Biochemist: The target is an ATPase dynein-related AAA domain-containing protein from Pseudomonadota.

Target sequence: MPDNLYVIGTMNVADRSLALVDLAMRRRFAFVNLVPSFNAAWQQWCATKGLDEASIAHIQTRMQALNAEIAADRALGAQFQIGHSYVTPHEPVHDAQAWFAEVVQSEIGPLLHEYWFDTPERADKAIAQLLTLA

Starting minibinder: QQHFLFVYNKDNPKVQKLKKLLEKNQDMPTPLEASKEAVKFLLGGPDTSVSFEEDGDYVTIIITRGGKVRRLRFRKDPNNPIFAVRA

This is the structural model for those sequences.
Amino acid sequence: MPDNLYVIGTMNVADRSLALVDLAMRRRFAFVNLVPSFNAAWQQWCATKGLDEASIAHIQTRMQALNAEIAADRALGAQFQIGHSYVTPHEPVHDAQAWFAEVVQSEIGPLLHEYWFDTPERADKAIAQLLTLA
Amino acid sequence: QQHFLFVYNKDNPKVQKLKKLLEKNQDMPTPLEASKEAVKFLLGGPDTSVSFEEDGDYVTIIITRGGKVRRLRFRKDPNNPIFAVRA
């Protein structure tokens, strides 16, 4: 590779197709984990998209609880935690409950069924816990 | 799903500085935004500005150096965004 070339990308940690990068060249890459982070910047961004403090705290608490369960699972671990990007709105949100429910049902739920393929009842329970109003 | 950002070449001191900064302060909302910030850090400078345009499934990196403009167009891969850019 040329000395003046940068290659920048992201890859899903669970993606088993690391063959996109030559093994000899892989040693020349720096890696940074994009840790799930429900930090002040994420909270502020959500607020600019119309989510109120209660909705932001609700999403944060539920996602952190889910990620703790994922991290504790010996077949998964911390690298399978679901990043805050899945719950980061790109457009203004007018109904926070409906928006979060749609994200859970359309994106997070299918992922949990992949994680717990052999125990679909566990995925169903986790989805229900995310959607619990309280 | 958890993601990682990868950057060629780790022997480059600027890449090492980027890695340390990102490890201390990961406030980017998406993997694509993290990749954009990495590109801005690596290519930007006193005489170089870096901006982005998004158009459907594509992102264009716009690099302005000394009044000259380079435009590099890449397809958005929602799972694996990859940019290859010469300094």
């Amino acid at each position: 590779m040329p000395d003046n070339l940068y290659v920048i990308g992201t890859m899903n940690v669970a993606d088993r197709s690391l063959a996109l990068v030559d093994l000899a060249m892989r040693r020349r890459f720096a890696f940074v984990n994009l840790v799930p982070s429900f930090n002040a910047a994420w909270q502020q961004w959500c607020a600019t998209k119309g989510l109120d403090e209660a909705s932001i705290a609700h999403i944060q608490t539920r996602m952190q609880a889910l990620n703790a369960e994922i991290a504790a699972d010996r077949a998964l671990g911390a690298q399978f935690q679901i990043g805050h990007s899945y719950v980061t709105p790109h457009e203004p949100v007018h109904d926070a409950q409906a928006w979060f429910a749609e994200v859970v049902q359309s994106e997070i739920g299918p992922l949990l069924h992949e994680y717990w393929f052999d125990t679909p009842e566990r995925a169903d329970k986790a989805i229900a816990q995310l959607l619990t109003l309280a | 799903q958890q993601h990682f950002l990868f950057v060629y070449n780790k022997d480059n001191p600027k890449v090492q500085k980027l890695k340390k900064l990102l490890e201390k302060n990961q406030d980017m909302p998406t993997p694509l935004e993290a990749s954009k910030e990495a590109v801005k850090f690596l290519l930007g400078g006193p005489d170089t500005s870096v901006s982005f345009e998004e158009d459907g499934d594509y992102v264009t990196i716009i690099i302005t150096r000394g009044g000259k403009v380079r435009r590099l167009r890449f397809r958005k891969d929602p799972n694996n965004p990859i940019f290859a850019v010469r300094a």

Structural biologist: All structures and binding effects here are computed, and only experiments could confirm them.

Biochemist: With the starting binder as the template, what do P31F and N80H do?

Structural biologist: They are expected to reduce affinity. The binder's Pro31, in helix 2, rests against target Thr10, which its loop residue Asn80 only grazes. A bulky phenylalanine might crowd that spot, but the mutant cannot be placed reliably, so the cause is uncertain.

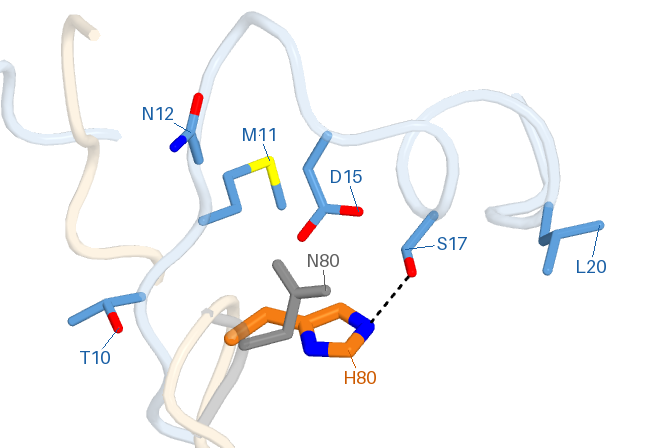
N80H, with the old side chain gray, the new one orange and target residues, including Thr10, Met11 and Asn12, blue. These views use one predicted model apiece and draw its polar contacts as dashes; the discussion ignores those that don't recur across predictions.

Biochemist: What about E23K with A87V?

Structural biologist: The modelled interaction gets weaker. The binder's Glu23, in helix 1, hardly reaches the target, while its terminal Ala87 pairs with the backbone of target Asn4 and touches Tyr6. No dependable complex emerges to show which substitution matters.

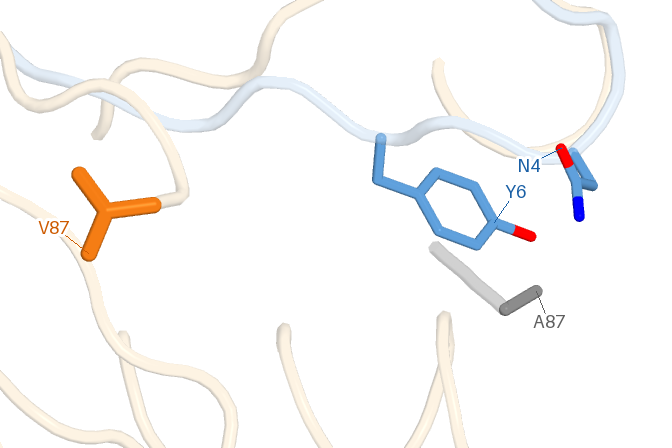
A87V near target Asn4 and Tyr6, with the mutant laid onto the template's pose.

Biochemist: And L5I with V7S?

Structural biologist: Predicted affinity falls. Both positions lie in binder strand 1, bonding through the backbone to target Val32 and Ala30, respectively. Serine favors strands less than valine and might loosen that pairing, though the mutant's binding geometry is unresolved.

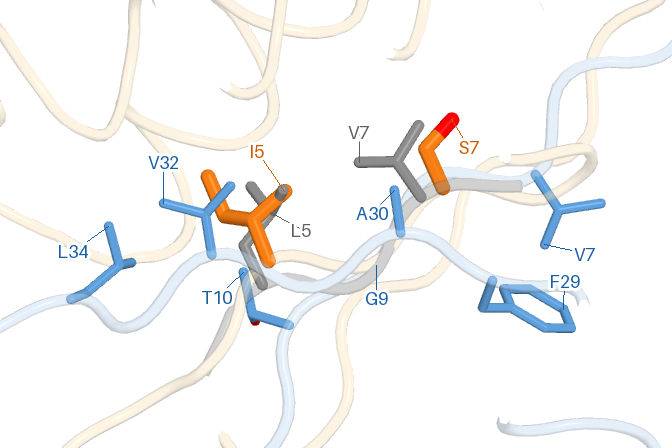
L5I and V7S near target Thr10, Ala30, Val32 and Leu34.

Biochemist: How do F4Q and D27N fare?

Structural biologist: They are expected to enhance affinity, and this mutant becomes the template. In strand 1, Gln4 keeps the backbone bond to target Met11 and the contacts with Val13 and Phe31, while adding a hydrogen bond to Asn33. An amide may suit this partly polar patch. Binder loop residue 27 skims target Asn39 and Ala41 either way, but neither substitution is tested alone.

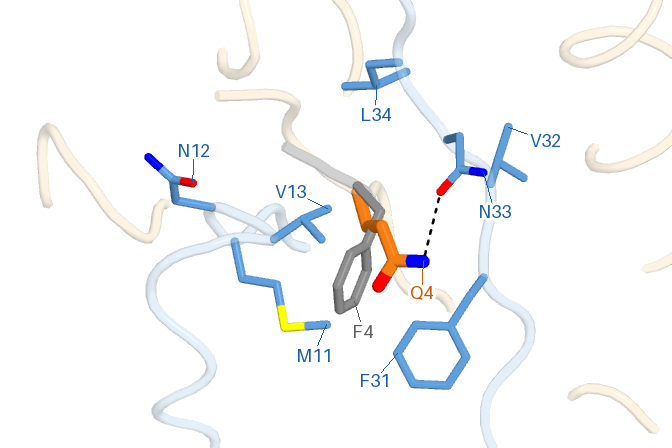
F4Q among target Met11, Val13, Phe31 and Asn33.

Biochemist: What happens with P78Y?

Structural biologist: The modelled interaction gets stronger, so Tyr78 joins the template. Proline at this loop position has no consistent partner, whereas tyrosine reaches target His90, probably supplying useful ring packing. Binder Pro31 and Ser35 also gain hydrogen bonds to target Thr10.

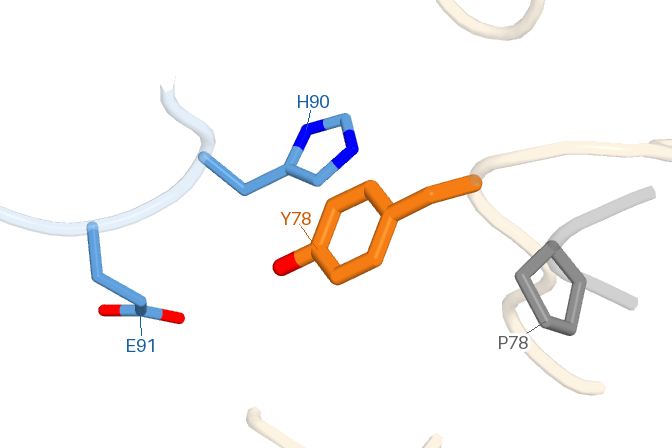
P78Y beside target His90 and Glu91.

Biochemist: And M28F together with T30M?

Structural biologist: Predicted affinity rises, and both are carried forward. In the loop before helix 2, Phe28 retains a backbone bond to target His84 and adds packing against Leu34. Met30 touches target Thr88, as threonine does, and also reaches Trp45. Covering more hydrophobic surface plausibly helps, though the credit belongs to the pair.

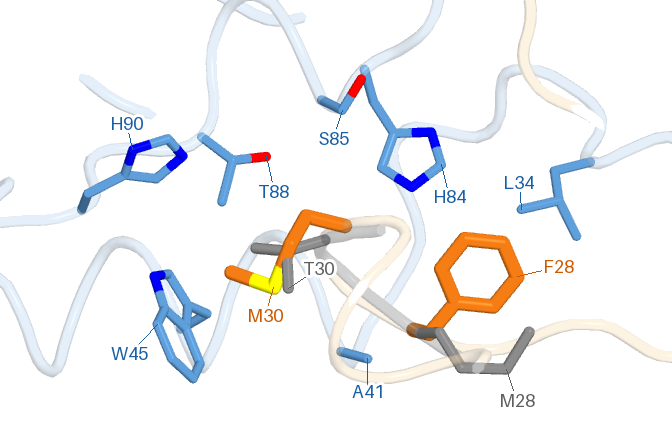
M28F and T30M near target Leu34, Trp45, His84 and Thr88.

Biochemist: What does Y78D do?

Structural biologist: It is expected to reduce affinity sharply. The short, charged aspartate loses the contact with target His90 and finds no lasting replacement. That supports the idea that this binder loop benefits from a ring long enough to bridge the gap.

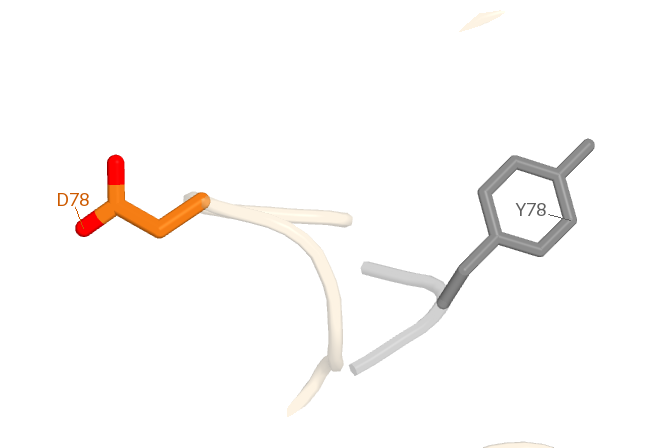
Y78D, with the template laid onto the mutant's pose and no target residue close enough to draw.

Biochemist: How about P29Y with N79L?

Structural biologist: The modelled interaction gets much weaker. Binder loop residue 29 trades target Ala41 for Trp42 while keeping Trp45 and Thr88, and loop residue 79 stays marginal. Binder Gln1 also loses target Gly83 and Tyr86. Proline's rigidity may matter, but the local contacts do not explain so large a drop.

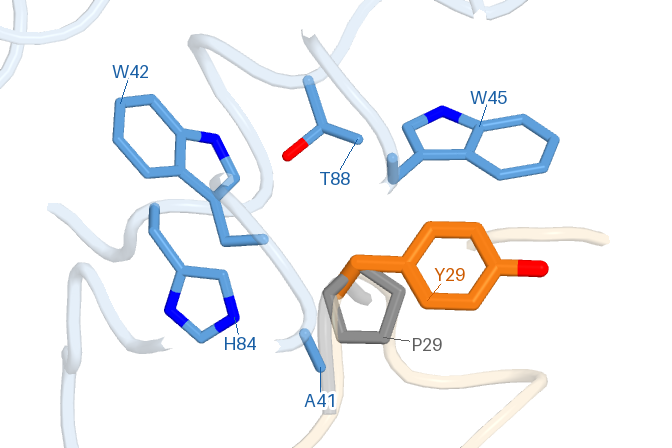
P29Y among target Ala41, Trp42, Trp45 and Thr88.

Biochemist: And R86Y?

Structural biologist: Predicted affinity is essentially unchanged, so the template keeps arginine. Both residues, in strand 5, lie against target Pro2. Tyrosine exchanges a hydrogen bond to target Asn4 for packing against Asn4 and Leu5, apparently an even trade.

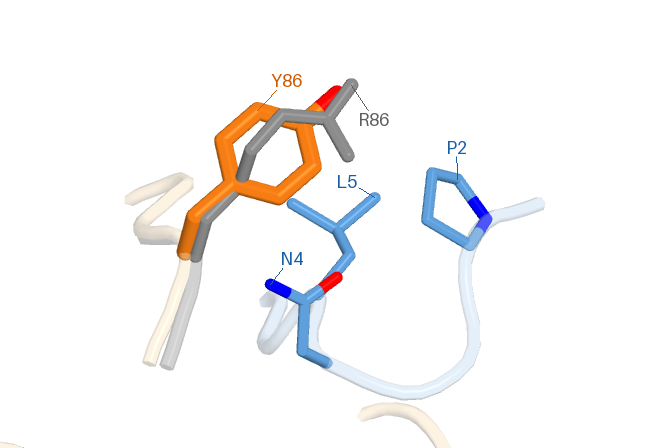
R86Y beside target Pro2, Asn4 and Leu5.

Biochemist: What is the effect of Q26L?

Structural biologist: A large loss of affinity is expected. The binder's loop residue Gln26 hydrogen-bonds to the backbone of target Asn33 and Val35 and leans on Leu34. Leucine's side chain cannot form those bonds and only brushes this stretch, suggesting that the amide anchors the loop.

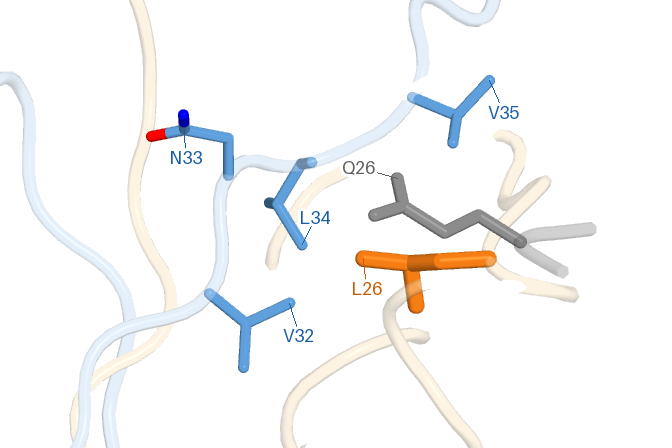
Q26L near target Asn33, Leu34 and Val35, with the template laid onto the mutant's pose.

Biochemist: What about Q1K with Y8E?

Structural biologist: The modelled interaction weakens. At the binder's N-terminus, Lys1 loses hydrogen bonds to target Asn12 and Gly83, along with the Tyr86 contact. In strand 1, Glu8 gains a salt bridge to target Arg28 but gives up Met1 and Met25. The new charge pair seemingly cannot repay the combined losses.

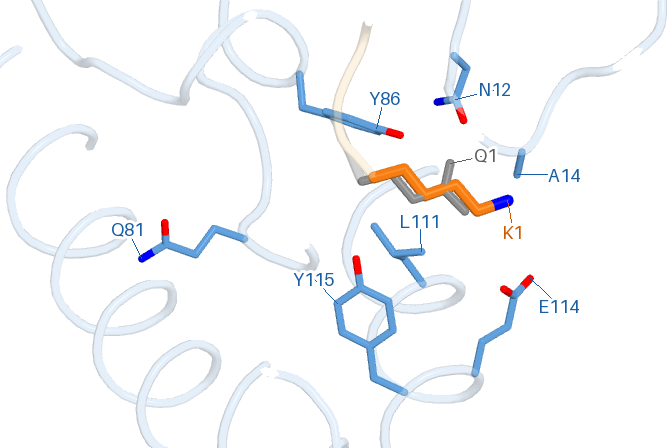
Q1K among target Asn12, Ala14, Tyr86, Leu111 and Tyr115.

Biochemist: How does F83L compare with the template?

Structural biologist: It is expected to reduce affinity. Leucine preserves strand 5's backbone bond to target Ile8 and even adds packing there, so the local contacts offer no explanation. Phenylalanine may instead support the binder's own fold.

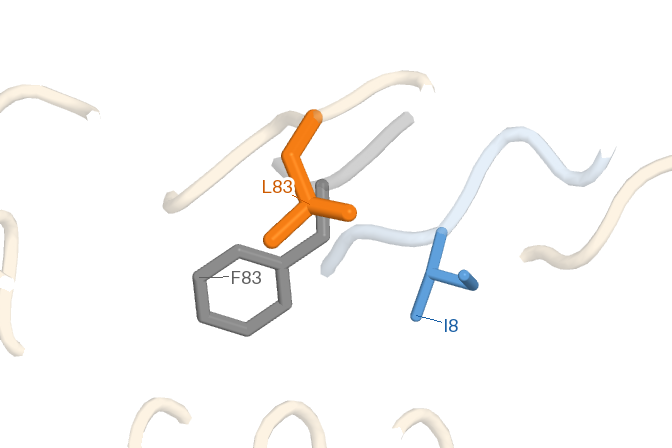
F83L beside target Ile8.

Biochemist: And F6Y?

Structural biologist: The modelled interaction holds about level, and Phe6 stays. Either residue in strand 1 pairs with the backbone of target Gly9 and nestles against Thr10, Met11, Phe29 and Phe31. The extra hydroxyl appears tolerated but gains no bond to the target.

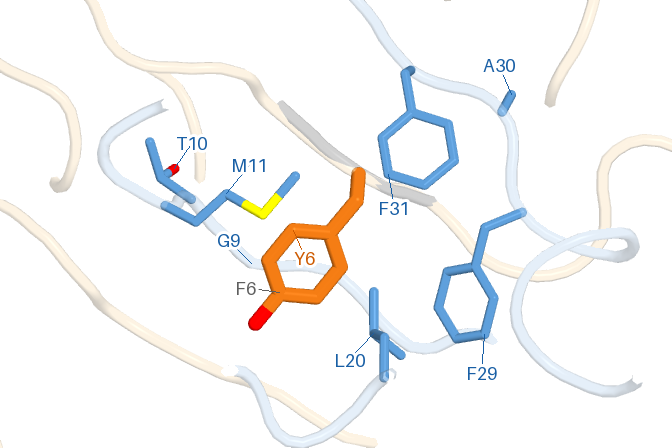
F6Y among target Gly9, Met11, Phe29 and Phe31.

Biochemist: What do F6S and Q26M do together?

Structural biologist: Predicted affinity drops steeply. Ser6 hydrogen-bonds to target Gly9, but of the ring's packing partners it retains only Phe31. Met26 still touches target Leu34 but lacks glutamine's bonds to Asn33 and Val35. Either loss could contribute, and their shares cannot be separated.

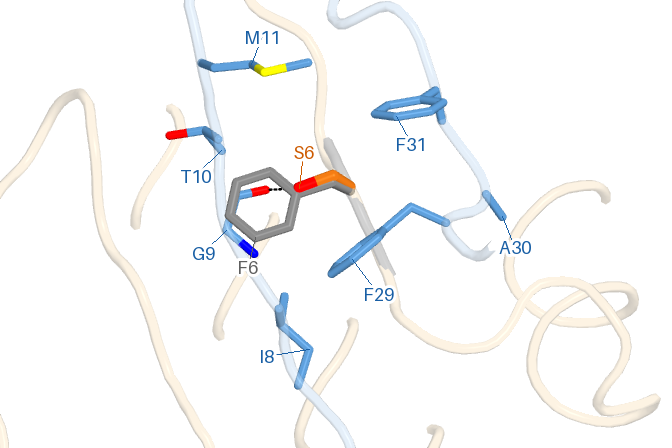
F6S near target Gly9, Thr10, Met11, Phe29 and Phe31.

Biochemist: How about Q4Y with Y78T?

Structural biologist: The modelled interaction becomes far weaker. Tyr4 keeps its backbone pairing with target Met11 but loses the Asn33 hydrogen bond and the Phe31 and Val32 contacts. The shorter Thr78 scarcely reaches target His90. Both changes fit the earlier results at these positions, though neither is isolated here.

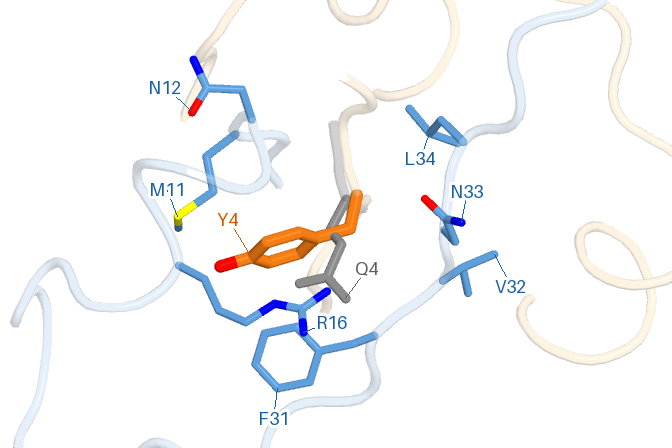
Q4Y near target Met11, Phe31, Val32 and Asn33.

Biochemist: And F83A with A87Q?

Structural biologist: They are expected to reduce affinity greatly. Ala83 loses the backbone bond to target Ile8, and Gln87 lets go of target Asn4 and Tyr6. The binder's C-terminal stretch appears to loosen, suggesting that even backbone bonds depend on suitable side chains.

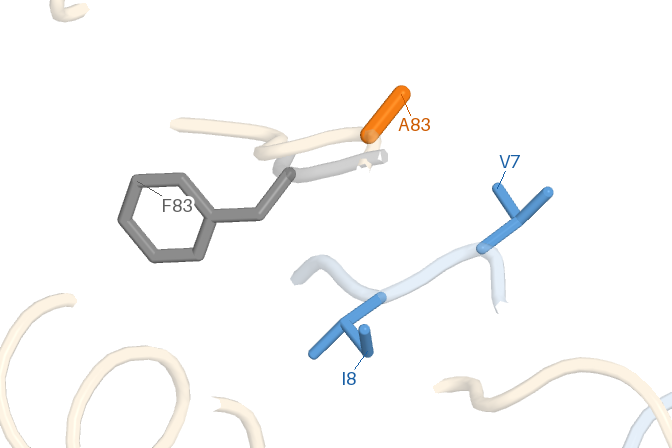
F83A beside target Val7 and Ile8.

Biochemist: Which design comes out best overall?

Structural biologist: The template carrying F4Q, D27N, M28F, T30M and P78Y. Its modelled interaction is far stronger than the starting binder's, and its interface is predicted with confidence.

Final sequence: QQHQLFVYNKDNPKVQKLKKLLEKNQNFPMPLEASKEAVKFLLGGPDTSVSFEEDGDYVTIIITRGGKVRRLRFRKDYNNPIFAVRA

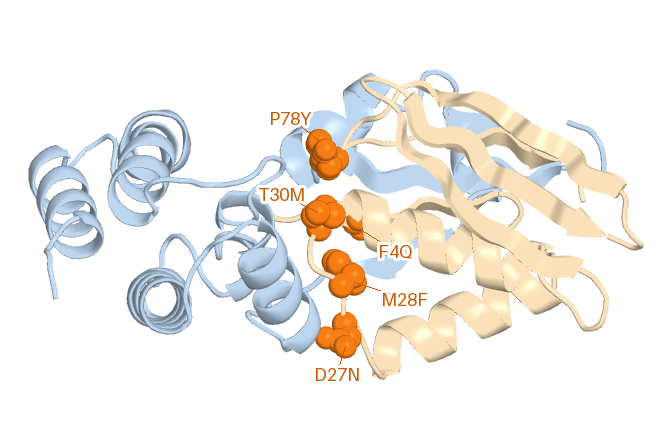
The whole final complex, with the target pale blue, the binder pale orange and side chains that differ from the start as orange spheres.

Biochemist: So what does this target want from a binder?

Structural biologist: The predictions favor extensive backbone pairing. Binder residues 3 to 8 run between two target segments, Val7 to Met11 and Ala30 to Leu34, while binder residues 81 to 87 follow the target from Thr10 back to Asn4.

On that framework, they favor an aromatic ring at binder position 6 against target Phe29 and Phe31, glutamine at 26 to bond with the target backbone, and tyrosine at 78 to reach target His90. Paired substitutions give less direct support for an amide at 4, hydrophobic side chains at 28 and 30 against target Leu34 and Trp45, and keeping binder Gln1, Tyr8, Pro29 and Ala87. Position 86 accepts arginine or tyrosine.

The predictions argue against nonpolar replacements at 26, short side chains at 78, and shrinking binder Phe83, even when the replacement makes an extra contact.